User: A glutamate sits on a helix of my target, a HEPN domain-containing protein, facing a nanobody's CDR3 loop. How does the starting design meet it?

Target: MIKIEIAEHINQYEYNEKVIEWCQSSEFPYYDWVIIITFYSALHKIDCCLHQIGLTDRDITSFRNEAKYGHQARNYEVMLNFKEIKQDYITLYTECRKLRYDQYKLNDISKEDLESFINIWYNKIKPFSLSKRSNSSKEIKRRRYKRKI

Starting nanobody: QVQLVESGGGLVQAGDSLRVSCAGSGFTFSRKSMGWFRQAPGKEREFVASISSKGTTDYADSVRGRFTISRDNAESMMYLQMNSLKPEDTAVYYCAAAFLFAEITEDSGQAYYWGQGTQVTVSS

Predicted complex (target, then binder):
Amino acid sequence: MIKIEIAEHINQYEYNEKVIEWCQSSEFPYYDWVIIITFYSALHKIDCCLHQIGLTDRDITSFRNEAKYGHQARNYEVMLNFKEIKQDYITLYTECRKLRYDQYKLNDISKEDLESFINIWYNKIKPFSLSKRSNSSKEIKRRRYKRKI
Amino acid sequence: QVQLVESGGGLVQAGDSLRVSCAGSGFTFSRKSMGWFRQAPGKEREFVASISSKGTTDYADSVRGRFTISRDNAESMMYLQMNSLKPEDTAVYYCAAAFLFAEITEDSGQAYYWGQGTQVTVSS
């Protein structure tokens, strides 16, 4: 079950990478859309990492974190479980959210800004690996047990 | 690759002045909110000063009136002029830059890029 869901997340961020690369090579001018697509590549990678430590899509979206839902629940898990990349991911989320809900203008995004955003995905978040994490399996099992409260 | 490199730290006497500098590369310097933070031995890193892309400044209360932050966008440099230095100003001083639309504030979580720091030591 978890492996099937991981494969779907990998397929999705690999699909998004094809779109990012096409946008870069074609000099696609709508940088806000590329930022949004890039953020969702990072989100799918985070969901892969959460599944690898024993959380399902249901657990991620409905985790009882004091009524945290959707992005808030995921962000909480990232802050707790993935300290190496937590600032990278939260930075992408926060800046992407400003485009969705705040009054940033489309023409305020430079090509350099776009490239910096894309580079966080490719250089920090995509290559993140759990293979050296000392407490992932045991802590996840304890948290899953307690989360039913 | 964003790089921030501090320089100008050193040993000075109480009451002296010192200027520390930060060279920024790998980004459009003029578009970023920038700041100085410091960390004394055994203490948490603390905000010192910030300067927005538009030149608006802010200072921690402990340094207000003694320290002046400035930027030279043509040279991609930020400066901290430190006057009337006190032993309690002894710390490693870090250059910081925000990401994208963020503004540097007293909350160090707004700073994404960091330099390696330069030591400032004020003896009595």

Expert: Numbering sequentially along each chain, that glutamate is E95. The binder's F99, L100 and F101 gather around it, while Y112 rests on target Q87, D88, T91 and I120. In CDR1, K32 forms a salt bridge with target D113. All structures and binding changes here are computed, and none is confirmed by measurement. Each trial is compared with the reference, the best design so far.

User: Do the CDR3 substitutions L100→I and A111→V push affinity up or down?

Expert: Neither, by the prediction, so the reference stays. I100 still lies against target D113 and trades packing on E95 for a backbone hydrogen bond. V111 loses alanine's backbone bond to target Q87. Both side chains remain aliphatic, which may explain the tolerance.

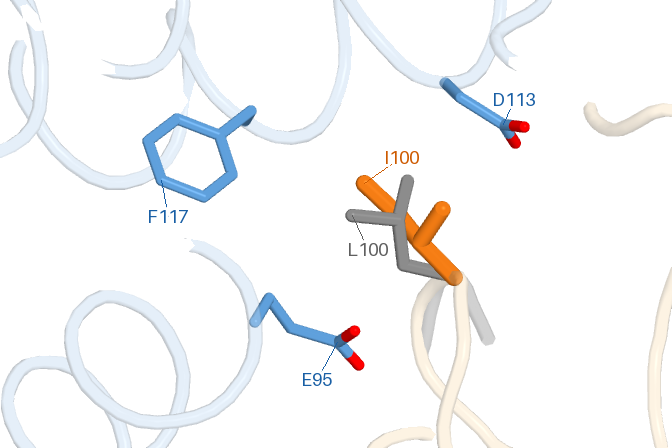
L100→I near target E95, D113 and F117, with the old side chain gray, the new one orange and target residues blue. Dashes in these pictures mark polar contacts in a single prediction; the text counts only contacts that most of the models share.

User: I need a binder at least as good as the reference. Does A102→Y, G109→S, Q110→Y and A111→I, all in CDR3, clear that bar?

Expert: Yes, it is predicted to surpass it, and all four carry forward. Y102 gains a backbone hydrogen bond to target E95, and Y110 packs against target Q87, where glutamine made no lasting contact. S109 only grazes Q87, and I111 loses the backbone bond to it. The new contacts plausibly outweigh that loss, but no single substitution can be credited.

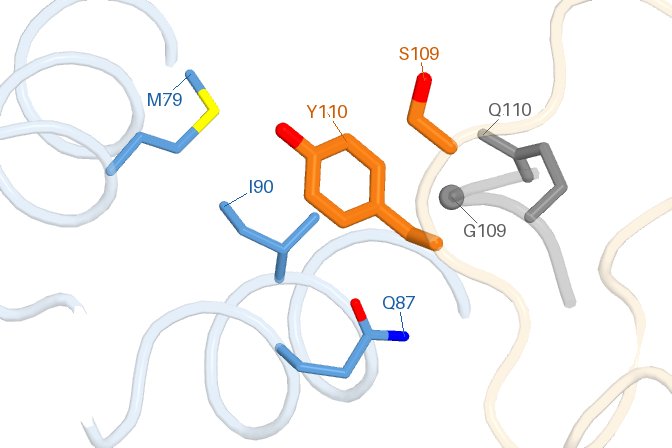
Q110→Y and G109→S near target M79, Q87 and I90, with the old binder laid onto the new pose.

User: Statement: R31→G in CDR1 would impair recognition of the target. True?

Expert: Not true; predicted recognition stays steady, and the reference keeps R31. Glycine gives up packing and a salt bridge with target D108, while binder T28 gains a hydrogen bond to target S110 and binder Y110 reaches target K86. The salt bridge seems dispensable, or these gains offset it.

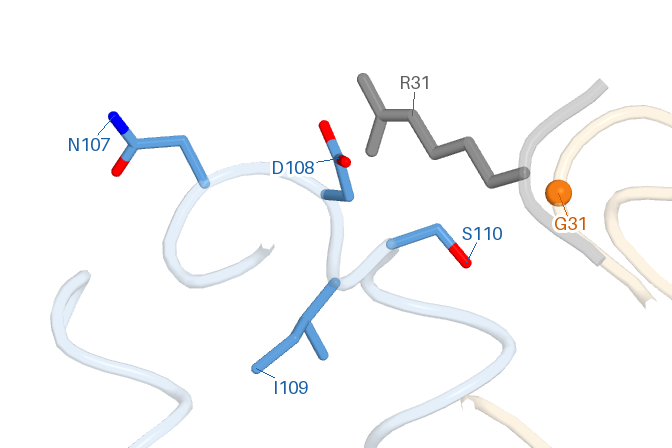
R31→G beside target N107, D108, I109 and S110.

User: Give me a call on Y112→D with Y113→N in CDR3: keep, cut, or indifferent?

Expert: Cut; predicted binding worsens sharply. In the reference, Y112 leans on target I120 and Y113 brushes target S116. The variant has no reliable placement, so its contacts are unknown. Short polar groups probably cannot replace the rings, and aspartate might be repelled by target D88.

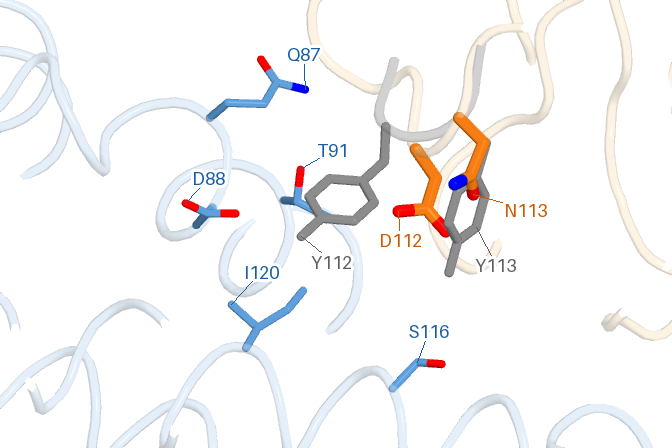
Y112→D and Y113→N laid onto the earlier pose, near target Q87, D88, T91, S116 and I120.

User: Consider F99→H with F101→L. Does that raise, lower, or preserve binding?

Expert: It greatly lowers predicted binding. Binder F99 covers target T91, E95, S116, F117 and I120, while F101 lies on target K98, L99 and D108. No dependable pose emerges. Histidine may be too polar for the F117 and I120 patch, or leucine may poorly replace the ring at 101.

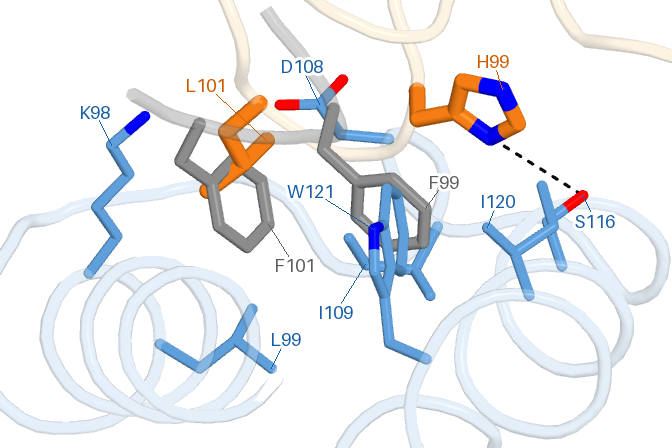
F101→L and F99→H among target K98, L99, D108, I109, S116, I120 and W121.

User: What happens to affinity when F99→L is introduced alone?

Expert: Predicted affinity rises, and this becomes the reference. Leucine keeps target T91, E95, F117 and I120, losing only S116. In CDR1, F27 and T28 gain hydrogen bonds to target E112, S110 and D113. The patch apparently needs no ring, and a smaller hydrophobic side chain may let the binder settle better.

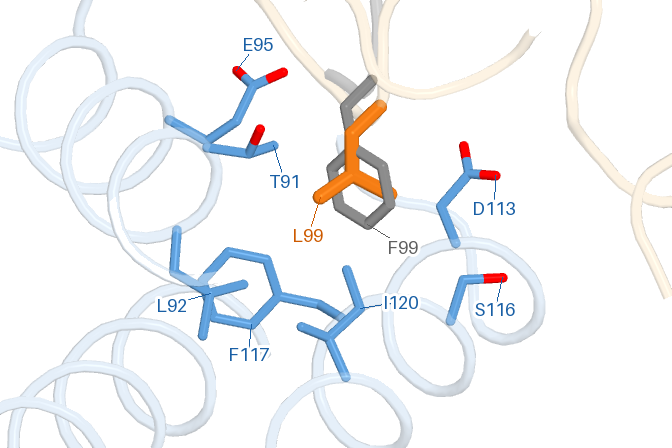
F99→L among target T91, L92, E95, D113, S116, F117 and I120.

User: Would G26→F, T28→F, F101→Y and Y112→R together push affinity up or down?

Expert: Far down, in the prediction. In CDR1, G26 skims target E112 and T28 hydrogen-bonds to target S110 and D113. In CDR3, F101 packs against target K98, L99 and I109, and Y112 bonds to target D88 while covering T91 and I120. The variant cannot be placed with confidence. New rings may crowd CDR1, or arginine may suit I120 poorly, but the causes cannot be separated.

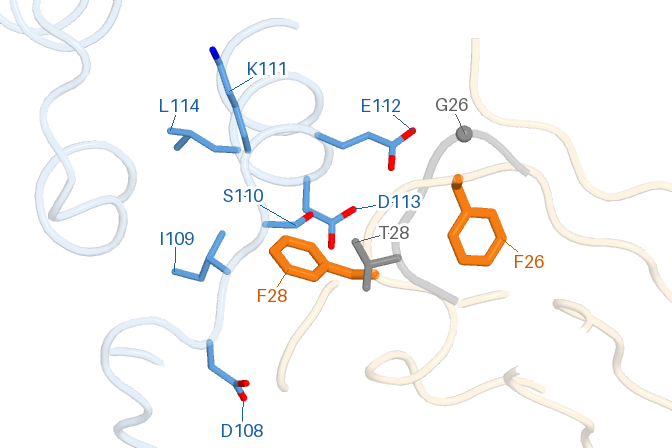
T28→F and G26→F laid onto the earlier pose, beside target D108 through L114.

User: Does F101→Y with Y102→V at least match the reference?

Expert: Yes, it is predicted to do better, and both carry forward. Y101 keeps its backbone bond to target E95 and its packing on K98 and L99, leaves I109, and adds hydrogen bonds to D108 and the K105 backbone, as its hydroxyl allows. V102 retains target T94 and the E95 backbone bond, and now packs on E95 too. The pose shifts: the F27 and T28 bonds disappear, while binder Q1 bonds to target E112 and S109 to target Q87. Either substitution could drive the gain, but tyrosine at 101 is evidently acceptable.

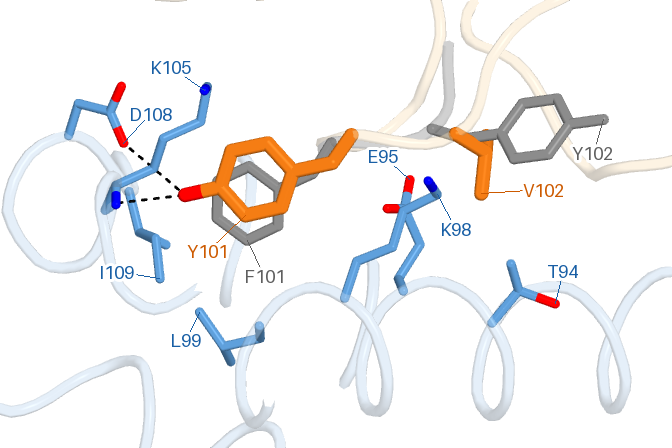
F101→Y and Y102→V near target T94, E95, K98, L99, K105, D108 and I109.

User: Statement: K32→N, V102→Y, S109→N and Y113→L would impair recognition. True?

Expert: True; predicted recognition is badly impaired, with no trustworthy pose. Asparagine cannot keep K32's salt bridge to target D113, and leucine lacks the hydroxyl of binder Y113, which now bonds to target D113 and S116. V102's fit against target T94 and E95 and S109's bond to Q87 are also at stake. Any of these could matter.

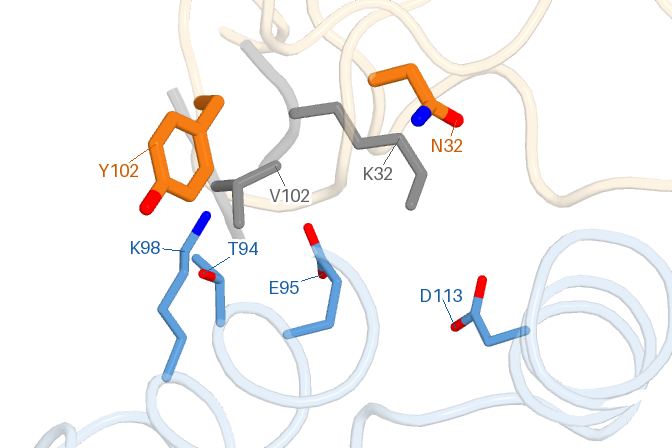
V102→Y and K32→N near target T94, E95, K98 and D113.

User: Your call on Y110→F with Y113→N?

Expert: Cut; modelled binding is much worse, and the pose is unresolved. Binder Y110 now covers target I90, T91 and T94, which phenylalanine should also manage. That makes the loss of Y113, with its packing on target S116 and its hydrogen bonds, the likelier cause, though neither is isolated.

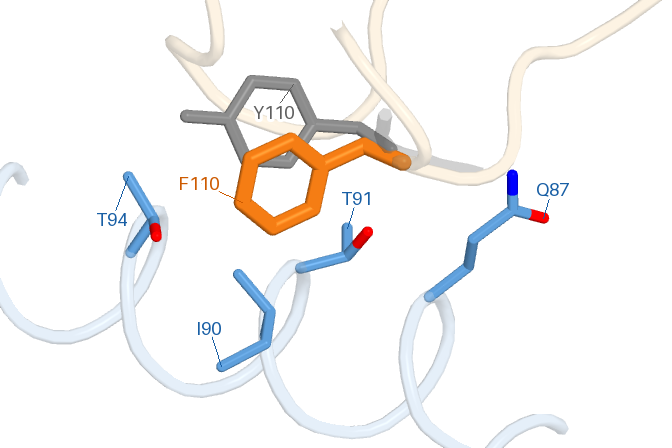
Y110→F laid onto the earlier pose, near target Q87, I90, T91 and T94.

User: Consider I111→R with Y113→H. Is binding raised, lowered, or preserved?

Expert: Lowered steeply, the prediction says, with no credible pose. In the reference, I111 nestles against target Q87, D88 and T91, with a backbone bond to T91. Arginine could in principle pair with D88 but may fit this space badly, and histidine may not reach Y113's partners, target D113 and S116.

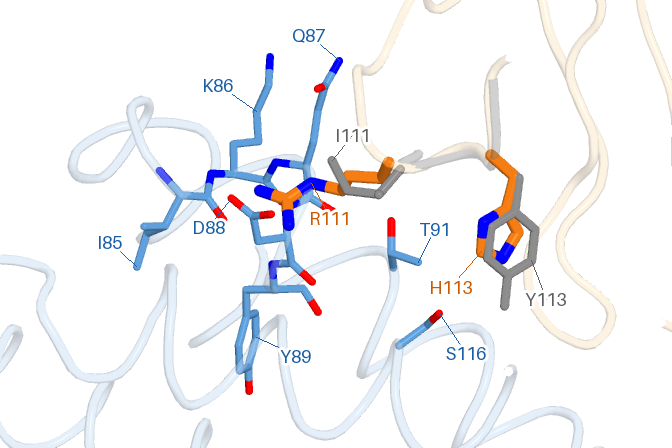
I111→R and Y113→H laid onto the earlier pose, near target I85 through Y89, T91 and S116.

User: What happens to affinity with L99→S and Y113→N?

Expert: Predicted affinity falls a long way. Binder L99 packed on target S116 and F117; serine instead hydrogen-bonds to S116 and touches W121. N113 loses tyrosine's bonds and only grazes target E112. The pose shifts, and binder L100 loses its backbone bond to target E95 and its contact with I109. New polar contacts seemingly cannot repay the lost packing.

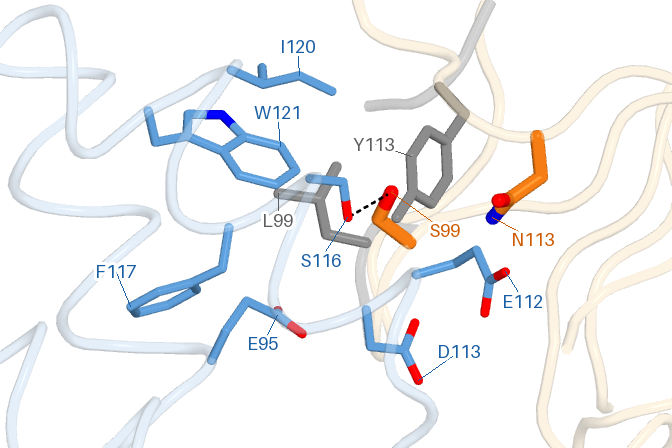
L99→S and Y113→N near target E95, E112, D113, S116, F117, I120 and W121.

User: Do L99→Y and V102→Y move affinity up or down?

Expert: Down by a wide margin, as computed, and the placement is uncertain. Large rings replace compact side chains against target S116 and F117, and against T94 and E95. Earlier references accommodated rings at both positions, so size alone is an incomplete explanation; the shifted pose may leave less room.

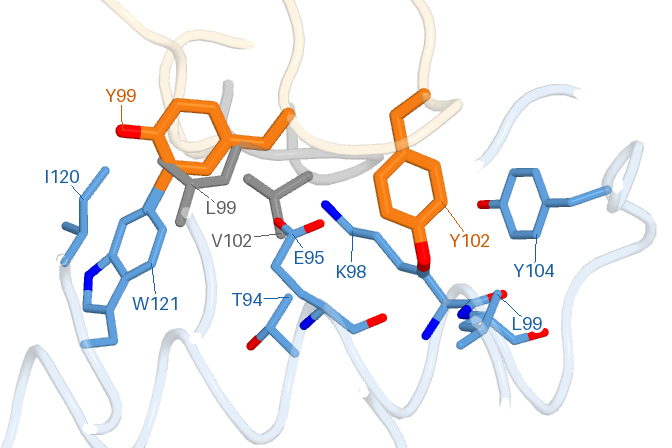
L99→Y and V102→Y near target T94, E95, K98, L99, Y104, I120 and W121.

User: Is T28→Y, L100→K, V102→F and Y110→N at least as good as the reference?

Expert: No, it is predicted to fall far short, without a settled pose. Binder L100 lies among target E95, I109, D113 and F117, where lysine might suit the acids but would put charge beside hydrophobic groups. Asparagine removes the ring covering target I90, T91 and T94, while phenylalanine adds bulk beside T94 and E95. T28 had only skimmed target D108. The blame cannot be apportioned.

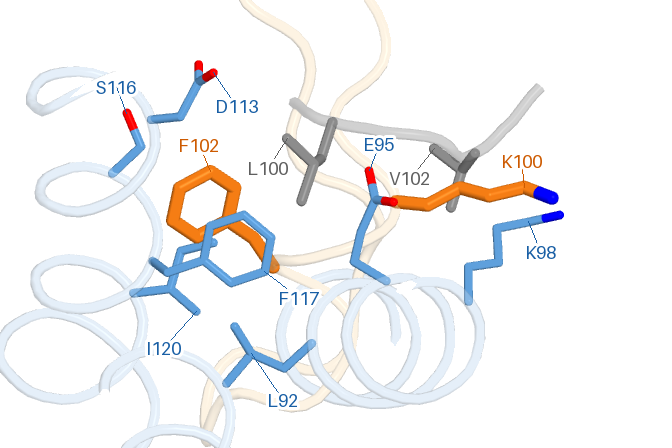
L100→K and V102→F laid onto the earlier pose, near target L92, E95, K98, D113, S116, F117 and I120.

User: Statement: Y101→F, V102→A, Y110→R and I111→Y would impair recognition. True?

Expert: True, and severely so in the prediction. The pose shifts, and F101 loses the bonds to target K105 and D108 along with packing on target L99. A102 makes no lasting contact. R110 keeps only target T94 and sits near the like charge of K98, while Y111 exchanges isoleucine's contacts for a backbone bond to target Q87. Lost packing and repulsion probably combine.

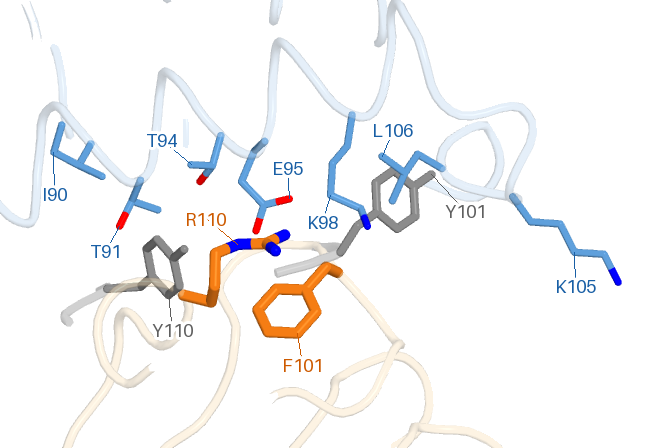
Y101→F and Y110→R near target I90, T91, T94, E95, K98, K105 and L106.

User: Y110→G alone: keep, cut, or indifferent?

Expert: Cut; predicted binding worsens greatly. Tyrosine's cover over target I90, T91 and T94 shrinks to glancing contact with Q87 and T91. This single substitution shows that the position matters, probably through packing, though glycine may also loosen the loop.

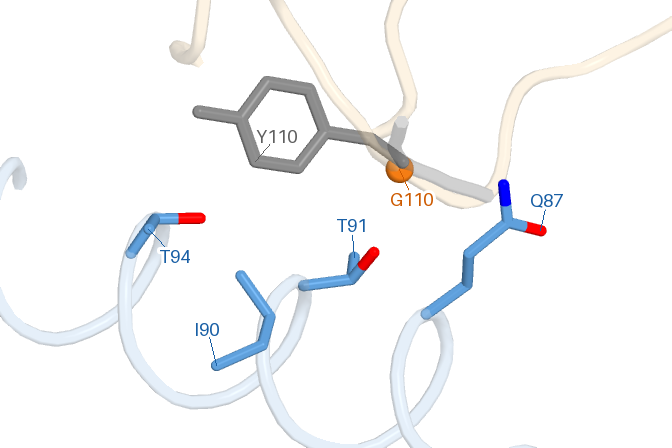
Y110→G near target Q87, I90, T91 and T94.

User: Which design is best overall, and what does this target want?

Expert: The best carries F99→L, A102→V, F101→Y, G109→S, Q110→Y and A111→I relative to the start. It is predicted to bind far better, with moderate confidence in the interface.

Final nanobody: QVQLVESGGGLVQAGDSLRVSCAGSGFTFSRKSMGWFRQAPGKEREFVASISSKGTTDYADSVRGRFTISRDNAESMMYLQMNSLKPEDTAVYYCAAALLYVEITEDSSYIYYWGQGTQVTVSS

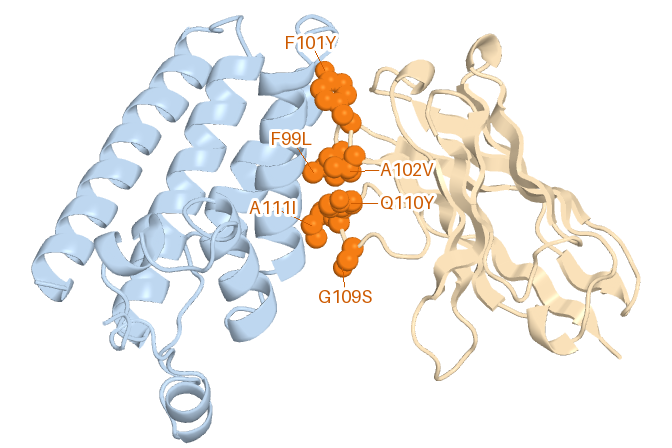
The final complex, with the target pale blue, the binder pale orange and side chains that differ from the start as orange spheres.

The predictions favor a CDR3 whose backbone at 100 to 102 hydrogen-bonds to target E95. They favor leucine at 99 and an aliphatic residue at 100 beside target F117, tyrosine at 101 reaching target K105 and D108, and, alongside it, compact valine at 102. Binder 110 wants a ring over target I90, T91 and T94, with isoleucine next door at 111. Tyrosine at 113 looks worth keeping for target D113 and S116: every variant replacing it fares much worse, although none changes it alone. Binder R31 appears more negotiable.

The predictions disfavor stripping the side chain from 110 and, less certainly because those substitutions come in groups, polar residues at 99 or added charges at 100 and 110 to 112. Although the site is rich in acids, it seems to reward close packing with well-placed hydrogen bonds more than extra positive charge.